# Designing a nanobody against ribosomal RNA large subunit methyltransferase H

The target is the bacterial ribosomal RNA large subunit methyltransferase H: MRVEILMVGKYTDKPYRELVDEYLGRCRGRLAVSVVHCRDEAEIRRRIENAERVVALDERGKVLDSMKFAGWISGILRSGLNKLVICLGPSAGLAADIKAAAHEKLALSSFTLNHQLALLVLAEQLYRGLSILAGEPYHKA

The starting binder is a nanobody (VHH): QVQLVETGGGLVQPGGSLRLSCTASGFTISKHILTWYRQAPGKQRELVAVILRDESHANYTDSVRGRFTISRDNTKNMVYLQMNSLKPEDTAVYYCNVLGSDSWGQGTQVTVSS

Folding the sequences together gives this model.
């Protein structure tokens, strides 16, 4: 099972990139997660057309607490999917057709987040969800 | 040779129904995400509905949710838009397309008036 996080942009600023790489590195062996820096939304459209499952991050999407997000991750891991695509929009948000072409829409929080911070939160929450599923102490209940 | 042709438009009274059809030729729709857009006079083209390759997943703009239904028939290479409870504000030229394509057909005119 692989997860590709799609975002528009040339670079993630070094402090965010280092933390994102740290959290995604902790997921290795349980969930292979990578970030794809797309040139534009046209590249996002091409990649989602070929994806088995597409999730859009959208502030109006379903908000999950960490336990429910862990359950969502568990469902993905048991699904038999080869690849999941998560679309992360620029500050102006994803285009309407990209959001409408997603199987699900999720929100990381009720706050509006800039896209680099949103990426970091997503990376941390993916790791936290895996820790919950494994019964590891990272998530304090 | 690659074409999407919209049909089924017409004049209808408020509260009425129409079914739009979109016939694809030169390619198969089975591996594509399909869309309906519409363009009213003086307005930009706007998304109406999307249907994923898994036909059980469809999404709609808020103004048509509950009234319109997008569907697909991969064996006939066709996409449909069932429009119920039509309102004057639904008056537009309707276009179908593959997600992300900027190649548009002629569309089909839907006019909702008394």
């Amino acid at each position: 099972m692989r997860v590709e996080i799609l975002m528009v942009g040339k670079y993630t600023d070094k402090p965010y990139r280092e933390l994102v790489d740290e959290y995604l590195g902790r997921c290795r062996g349980r969930l292979a997660v990578s970030v794809v820096h797309c040139r534009d939304e046209a590249e996002i459209r091409r990649r989602i057309e070929n994806a088995e499952r597409v999730v859009a991050l959208d502030e109006r999407g379903k908000v999950l607490d960490s336990m429910k997000f862990a359950g969502w991750i568990s469902g993905i891991l048991r699904s038999g999917l080869n690849k999941l695509v998560i679309c992360l929009g620029p500050s102006a948000g994803l285009a309407a057709d990209i959001k409408a072409a997603a199987h699900e829409k999720l929100a990381l929080s009720s706050f509006t987040l800039n896209h680099q911070l949103a990426l970091l939160v997503l990376a941390e929450q993916l790791y936290r969800g895996l820790s919950i599923l494994a019964g590891e102490p990272y998530h304090k209940a | 040779q690659v074409q999407l042709v919209e049909t089924g438009g017409g004049l209808v009274q408020p509260g009425g129904s129409l079914r739009l059809s979109c016939t694809a030729s030169g390619f198969t729709i089975s591996k594509h995400i399909l869309t309906w857009y519409r363009q009213a006079p003086g307005k930009q083209r706007e998304l109406v509905a999307v249907i994923l390759r898994d036909e059980s997943h469809a999404n709609y703009t808020d103004s048509v949710r509950g009234r319109f239904t997008i569907s697909r028939d991969n064996t006939k290479n066709m996409v449909y838009l069932q429009m119920n409870s039509l309102k004057p504000e639904d008056t537009a030229v309707y276009y179908c397309n593959v997600l992300g394509s900027d190649s548009w057909g002629q569309g089909t005119q839907v006019t909702v008036s008394s």

Numbering runs sequentially along each chain, not by an antibody scheme. The site on the target takes in two helical stretches, one bearing R45, I48 and E49 and the other running from A96 to A101. With them come the loop residues N50, A51, R60, A102 and H103, and K105 on a strand. All structures and binding effects described here are computed, not measured at the bench.

Round 1. In mutant I33N, predicted target binding is greatly diminished. The binder's I33, in CDR1, rests against target E49 and A101, and with asparagine there the binder cannot be placed reliably. The starting interface seems to depend on that nonpolar contact, and the starting design remains the running best.

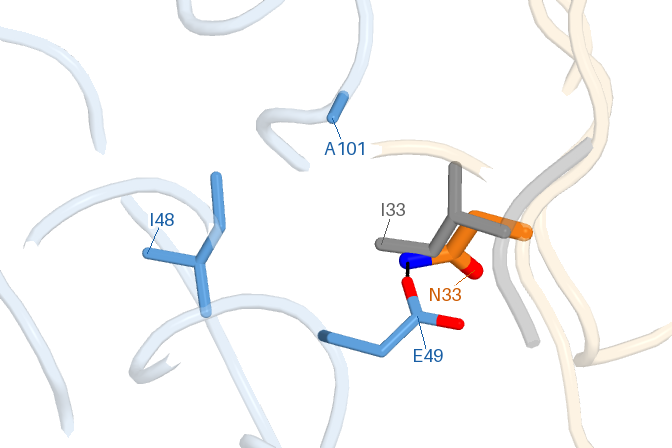
I33N beside target I48, E49 and A101, with the old side chain in gray, the new one in orange and target residues in blue. Each close-up shows one of several predicted models, with close polar atoms joined by dashes; the description keeps to bonds found in a majority of the models.

Round 2. Following R53M and L99R, the target is expected to be bound far worse than by the running best. R53 in CDR2 only grazes target residues 49 to 52, whereas L99 in CDR3 lies against target I48 and D97. The variant has no dependable binding position and is dropped. Forcing a charge into the leucine's place may be the trouble, but neither replacement is tested alone.

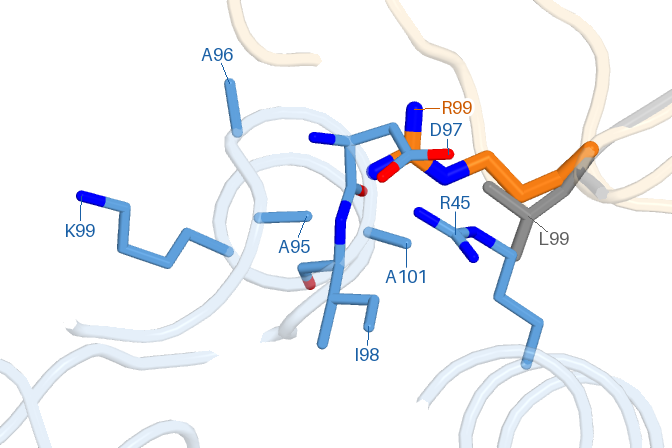
L99R, superimposed on the earlier design's pose, near target R45, D97 and A101.

Round 3. Assessed for target binding, the G100F variant is predicted to bind about as strongly as the running best. The CDR3 glycine hardly reaches target R45 and D97, while phenylalanine covers both, along with I48 and E49. However, hydrogen bonds from binder H32 to target E49 and from binder Y37 to target D97 disappear, as does the contact of I33 with target A101. Gains and losses plausibly cancel, and the replacement is not kept.

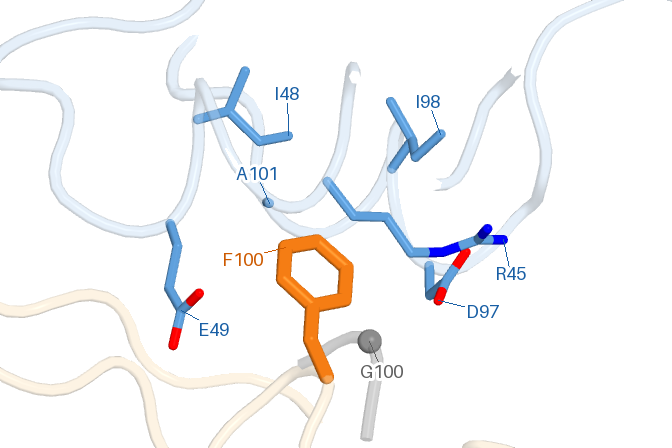
G100F among target R45, I48, E49 and D97.

Round 4. Carrying L52K, the binder is predicted to bind worse than the running best. L52 in CDR2 sits against target A101 and H103, and with lysine no convincing complex emerges. A methyl group and a histidine ring probably offer a charged amine little in exchange for its water. Leucine stays.

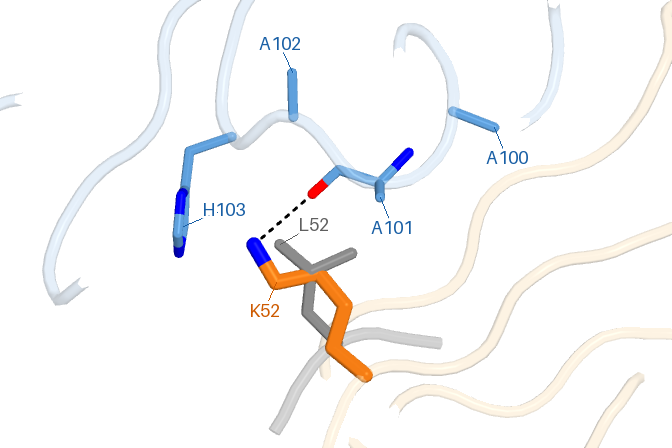
L52K beside target A100 to H103.

Round 5. In mutant H57I, predicted target binding is enhanced. The CDR2 histidine leans on target H103, which the isoleucine only brushes, while framework Y37 gains packing against target D97. These small shifts do not clearly explain the improvement. The variant becomes the running best.

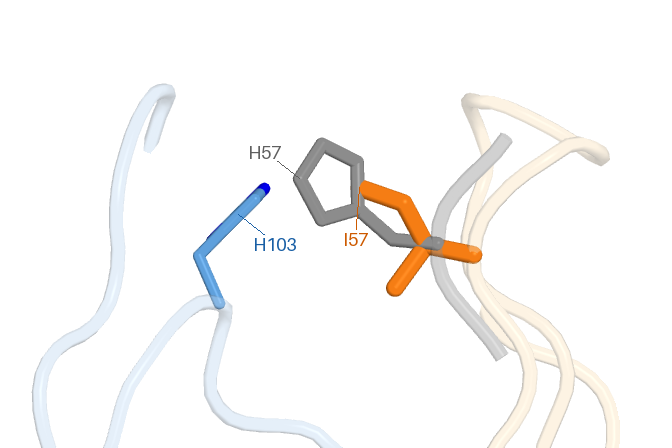
H57I next to target H103.

Round 6. Following V50A and G100F, the target is expected to be bound far better than by the running best. In CDR2, alanine keeps the valine's contact with target A100 but gives up A101, and F100 again spreads over target R45, I48, E49 and D97. Binder I57 settles against target H103, and binder N59 gains a hydrogen bond to the target's A102 backbone. On the other side of the ledger, binder H32, I33 and Y37 lose hydrogen bonds, and binder R65 approaches the like-charged target K105. Since G100F alone makes little difference in round 3, the smaller residue 50, perhaps helped by I57, may let the binder seat itself so that the ring pays off. Both replacements are carried forward.

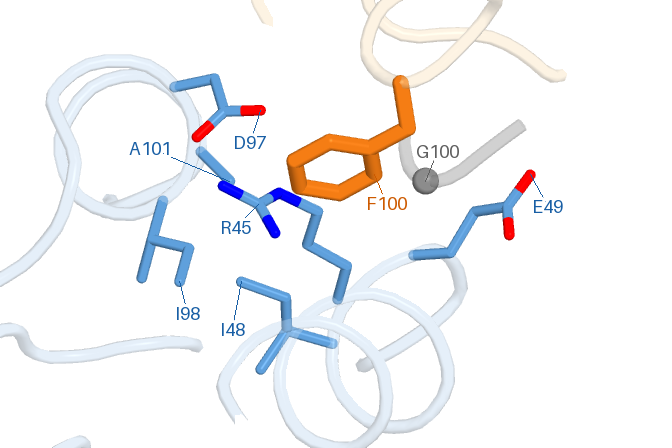
G100F with target R45, I48, E49, D97 and A101.

Round 7. The variant with L52A, R53F, I57S and F100L is predicted to bind far less strongly than the running best. Beforehand, L52 and I57 both touch target H103, R53 hydrogen-bonds to target N50 and the E49 backbone, and F100 spans the two helices. Shrinking three nonpolar side chains and removing the arginine's donors leaves no reliable placement. The blame cannot be apportioned, and all four are discarded.

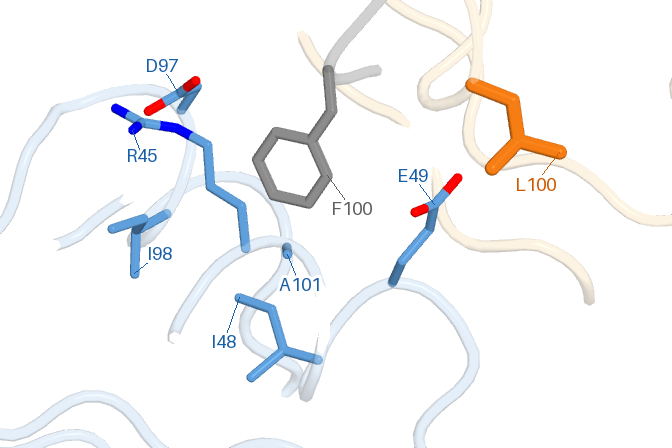
F100L, superimposed on the earlier design's pose, among target R45, I48, E49 and D97.

Round 8. Carrying F100Y, the binder is predicted to bind far worse than the running best. Tyrosine retains target R45 and E49 but loses I48 and D97, and binder I57 comes off target H103. Binder H32 and Y37 recover their hydrogen bonds, to no avail. The only addition is a hydroxyl, so the space between the helices probably cannot accept a longer, polar-tipped ring. Phenylalanine stays.

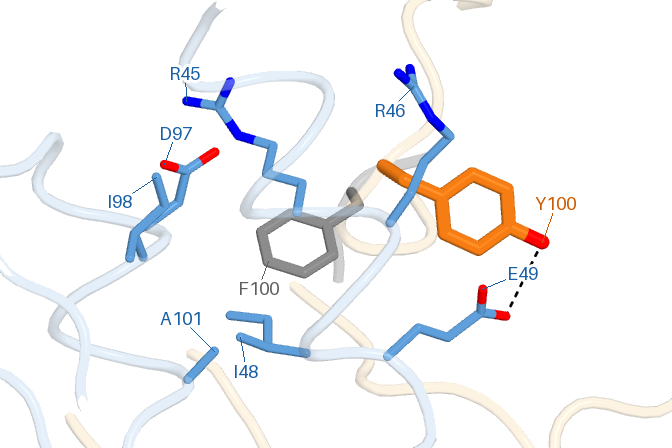
F100Y among target R45, I48, E49 and D97.

Round 9. In the mutant with K31L, H32K, S56D and D102N, predicted target binding is roughly preserved. K31 in CDR1 only skims target N50, and its replacement makes no lasting contact. Binder positions 32, 56 and 102, one in each CDR, have none before or after, which probably explains why their charges can change so freely. Binder L52 picks up target A101, but the set is not kept.

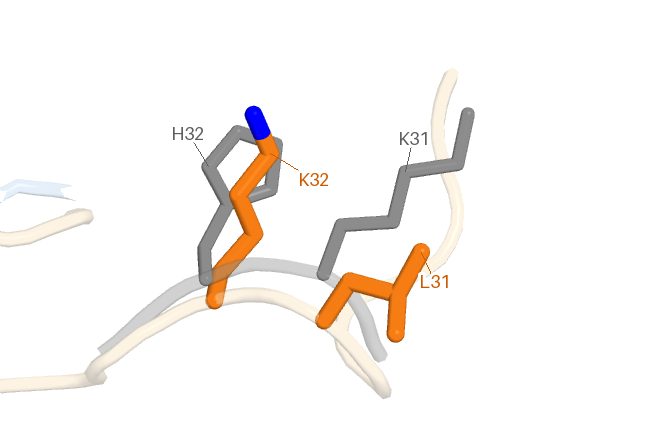
K31L and H32K, with no target residue near enough to draw.

Round 10. Following I33N, D54G, E55T and D102N, the target is expected to be bound better than by the running best. Residue 33 leaves target A101 and just grazes E49, T55 in CDR2 brushes target H103, and binder positions 54 and 102 still make no stable contact. Their neighbours respond: L52 gains target A101, and R53 lies against target N50 and bonds to its backbone, although framework L47 loses target A96. Removing three acidic groups may ease the approach to target E49 and D97, or glycine may help CDR2 adjust, but no replacement is isolated. I33N, so costly in round 1, is at least tolerated in this setting. All four are carried forward.

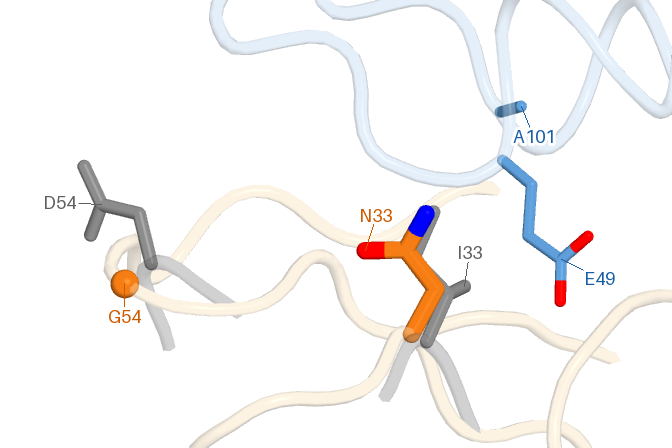
I33N and D54G with target E49 and A101.

Round 11. Assessed for target binding, the variant with I57S and L99F is predicted to bind far less strongly than the running best. Serine loses the isoleucine's contact with target H103. Phenylalanine at 99 keeps target A101 but trades D97 for A100, and binder R53 loses its bond to the target's A51 backbone. Either lost packing at 57 or excess bulk at 99 could be responsible, and neither replacement is kept.

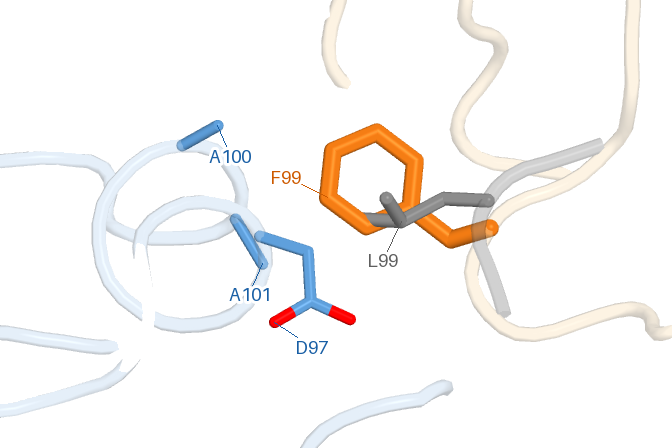
L99F beside target D97, A100 and A101.

Round 12. Carrying L34M and N102D, the binder is predicted to bind much like the running best, which stays unchanged. Neither the CDR1 nor the CDR3 position engages the target before or after, though hydrogen bonds from binder R53 to the target's E49 backbone and from binder N59 to target K105 lapse. The easy return of aspartate suggests that D102N is not the main source of the gain in round 10.

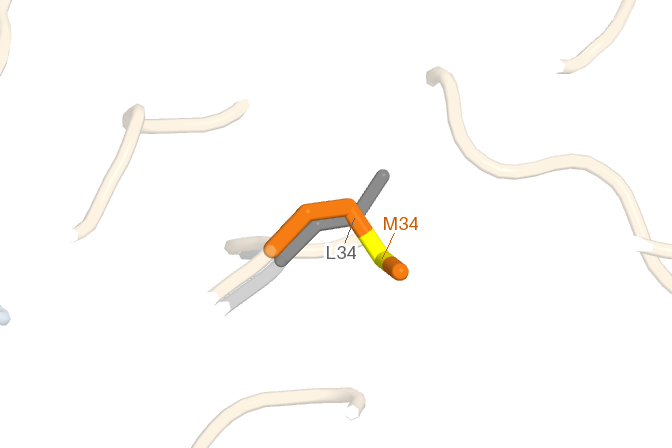
L34M, with no target residue within drawing range.

Round 13. In the mutant with T28S, H32K, L52N and S56T, predicted target binding is greatly diminished. Binder positions 28, 32 and 56 make no persistent contact in either form, so suspicion falls on 52. There, packing against target A101 and H103 gives way to hydrogen bonds with the target backbone from A100 to A102. Binder L47 and F100 gain some packing, but R53 and N59 each lose a bond to the target backbone. The new polar contacts apparently do not repay these losses, and the set is dropped.

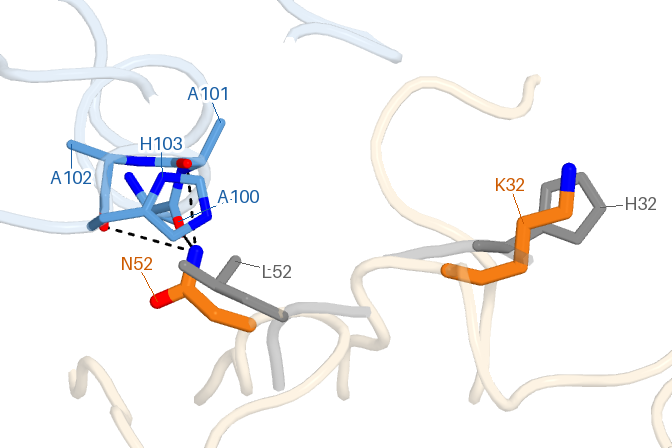
L52N and H32K with target A100 to H103.

Round 14. Following F100Q, the target is expected to be bound far worse than by the running best. Glutamine holds only target R45, letting go of I48, E49 and D97, and binder R53 loses contacts with target N50 and A51. A flexible amide seems a poor substitute for the flat nonpolar ring, with effects that reach CDR2. Phenylalanine is retained.

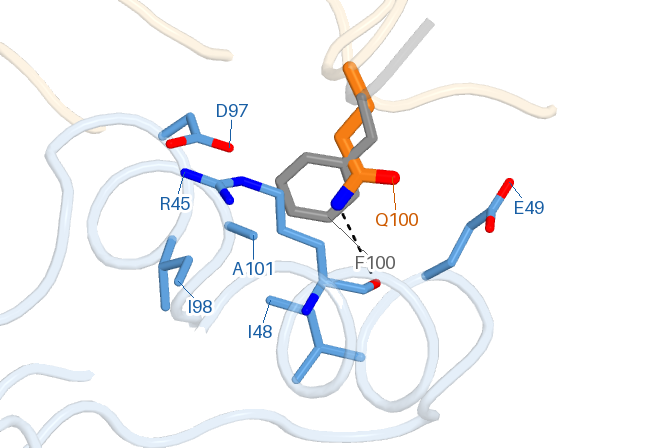
F100Q among target R45, I48, E49 and D97.

Round 15. The variant with L52S, R53Y, I57Q and N59L is predicted to bind far less strongly than the running best. Two nonpolar partners of target H103 turn polar, and the arginine that bonds to the target backbone from E49 to A51 is gone. Leucine also cannot reproduce the hydrogen bonds of N59 to target A100, A102 and K105. With no trustworthy complex, the effects cannot be separated, and the variant is discarded.

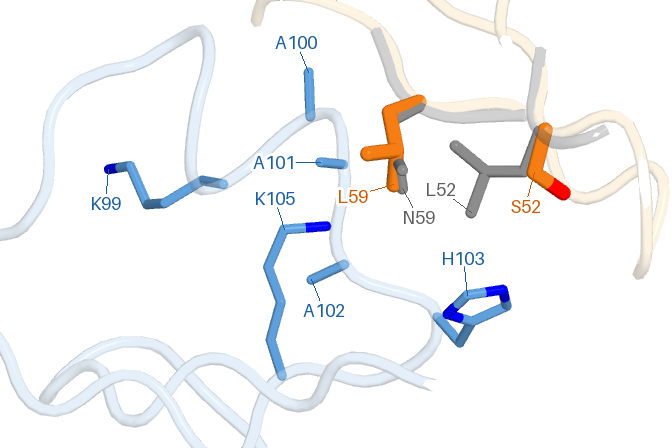
N59L and L52S, superimposed on the earlier design's pose, near target A100 to H103 and K105.

The overall best is the design from round 10, carrying I33N, V50A, D54G, E55T, H57I, G100F and D102N. Its interface is modelled with confidence, and it is predicted to bind far better than the start.

Its sequence is: QVQLVETGGGLVQPGGSLRLSCTASGFTISKHNLTWYRQAPGKQRELVAAILRGTSIANYTDSVRGRFTISRDNTKNMVYLQMNSLKPEDTAVYYCNVLFSNSWGQGTQVTVSS

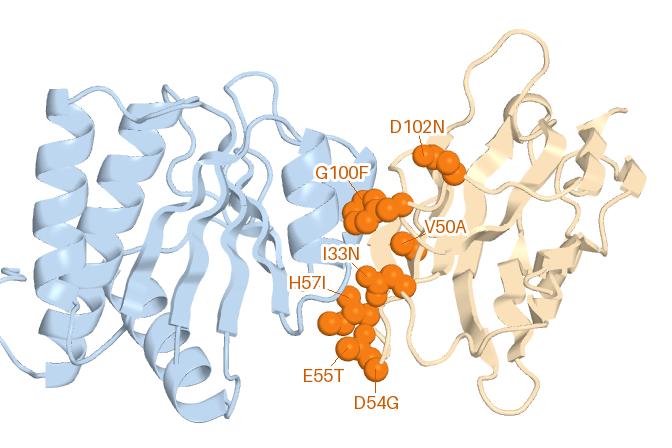
The whole final complex, with the target in pale blue, the binder in pale orange and side chains that differ from the start as orange spheres.

Against this target, the predictions favor phenylalanine at binder position 100, lying across target R45, I48, E49 and D97, in the company of alanine at 50 and isoleucine at 57. They favor aliphatic side chains nearby, with L99 against target D97 and A101, L52 against target A101 and H103, and I57 against target H103. Polar anchors complete the modelled interface, although none is tested alone. Binder R53 bonds to the target backbone from E49 to A51, binder N59 to target K105 and the A100 and A102 backbone, and framework D62 forms a salt bridge with target R60.

Binder positions 31, 32, 34, 56 and 102 appear permissive, while the tolerance of 33 depends on its setting. The predictions argue most directly against tyrosine or glutamine at 100 and lysine at 52. On the weaker evidence of combined replacements, they also disfavor small or polar residues at 52 and 57, arginine or phenylalanine at 99, and giving up R53 or N59.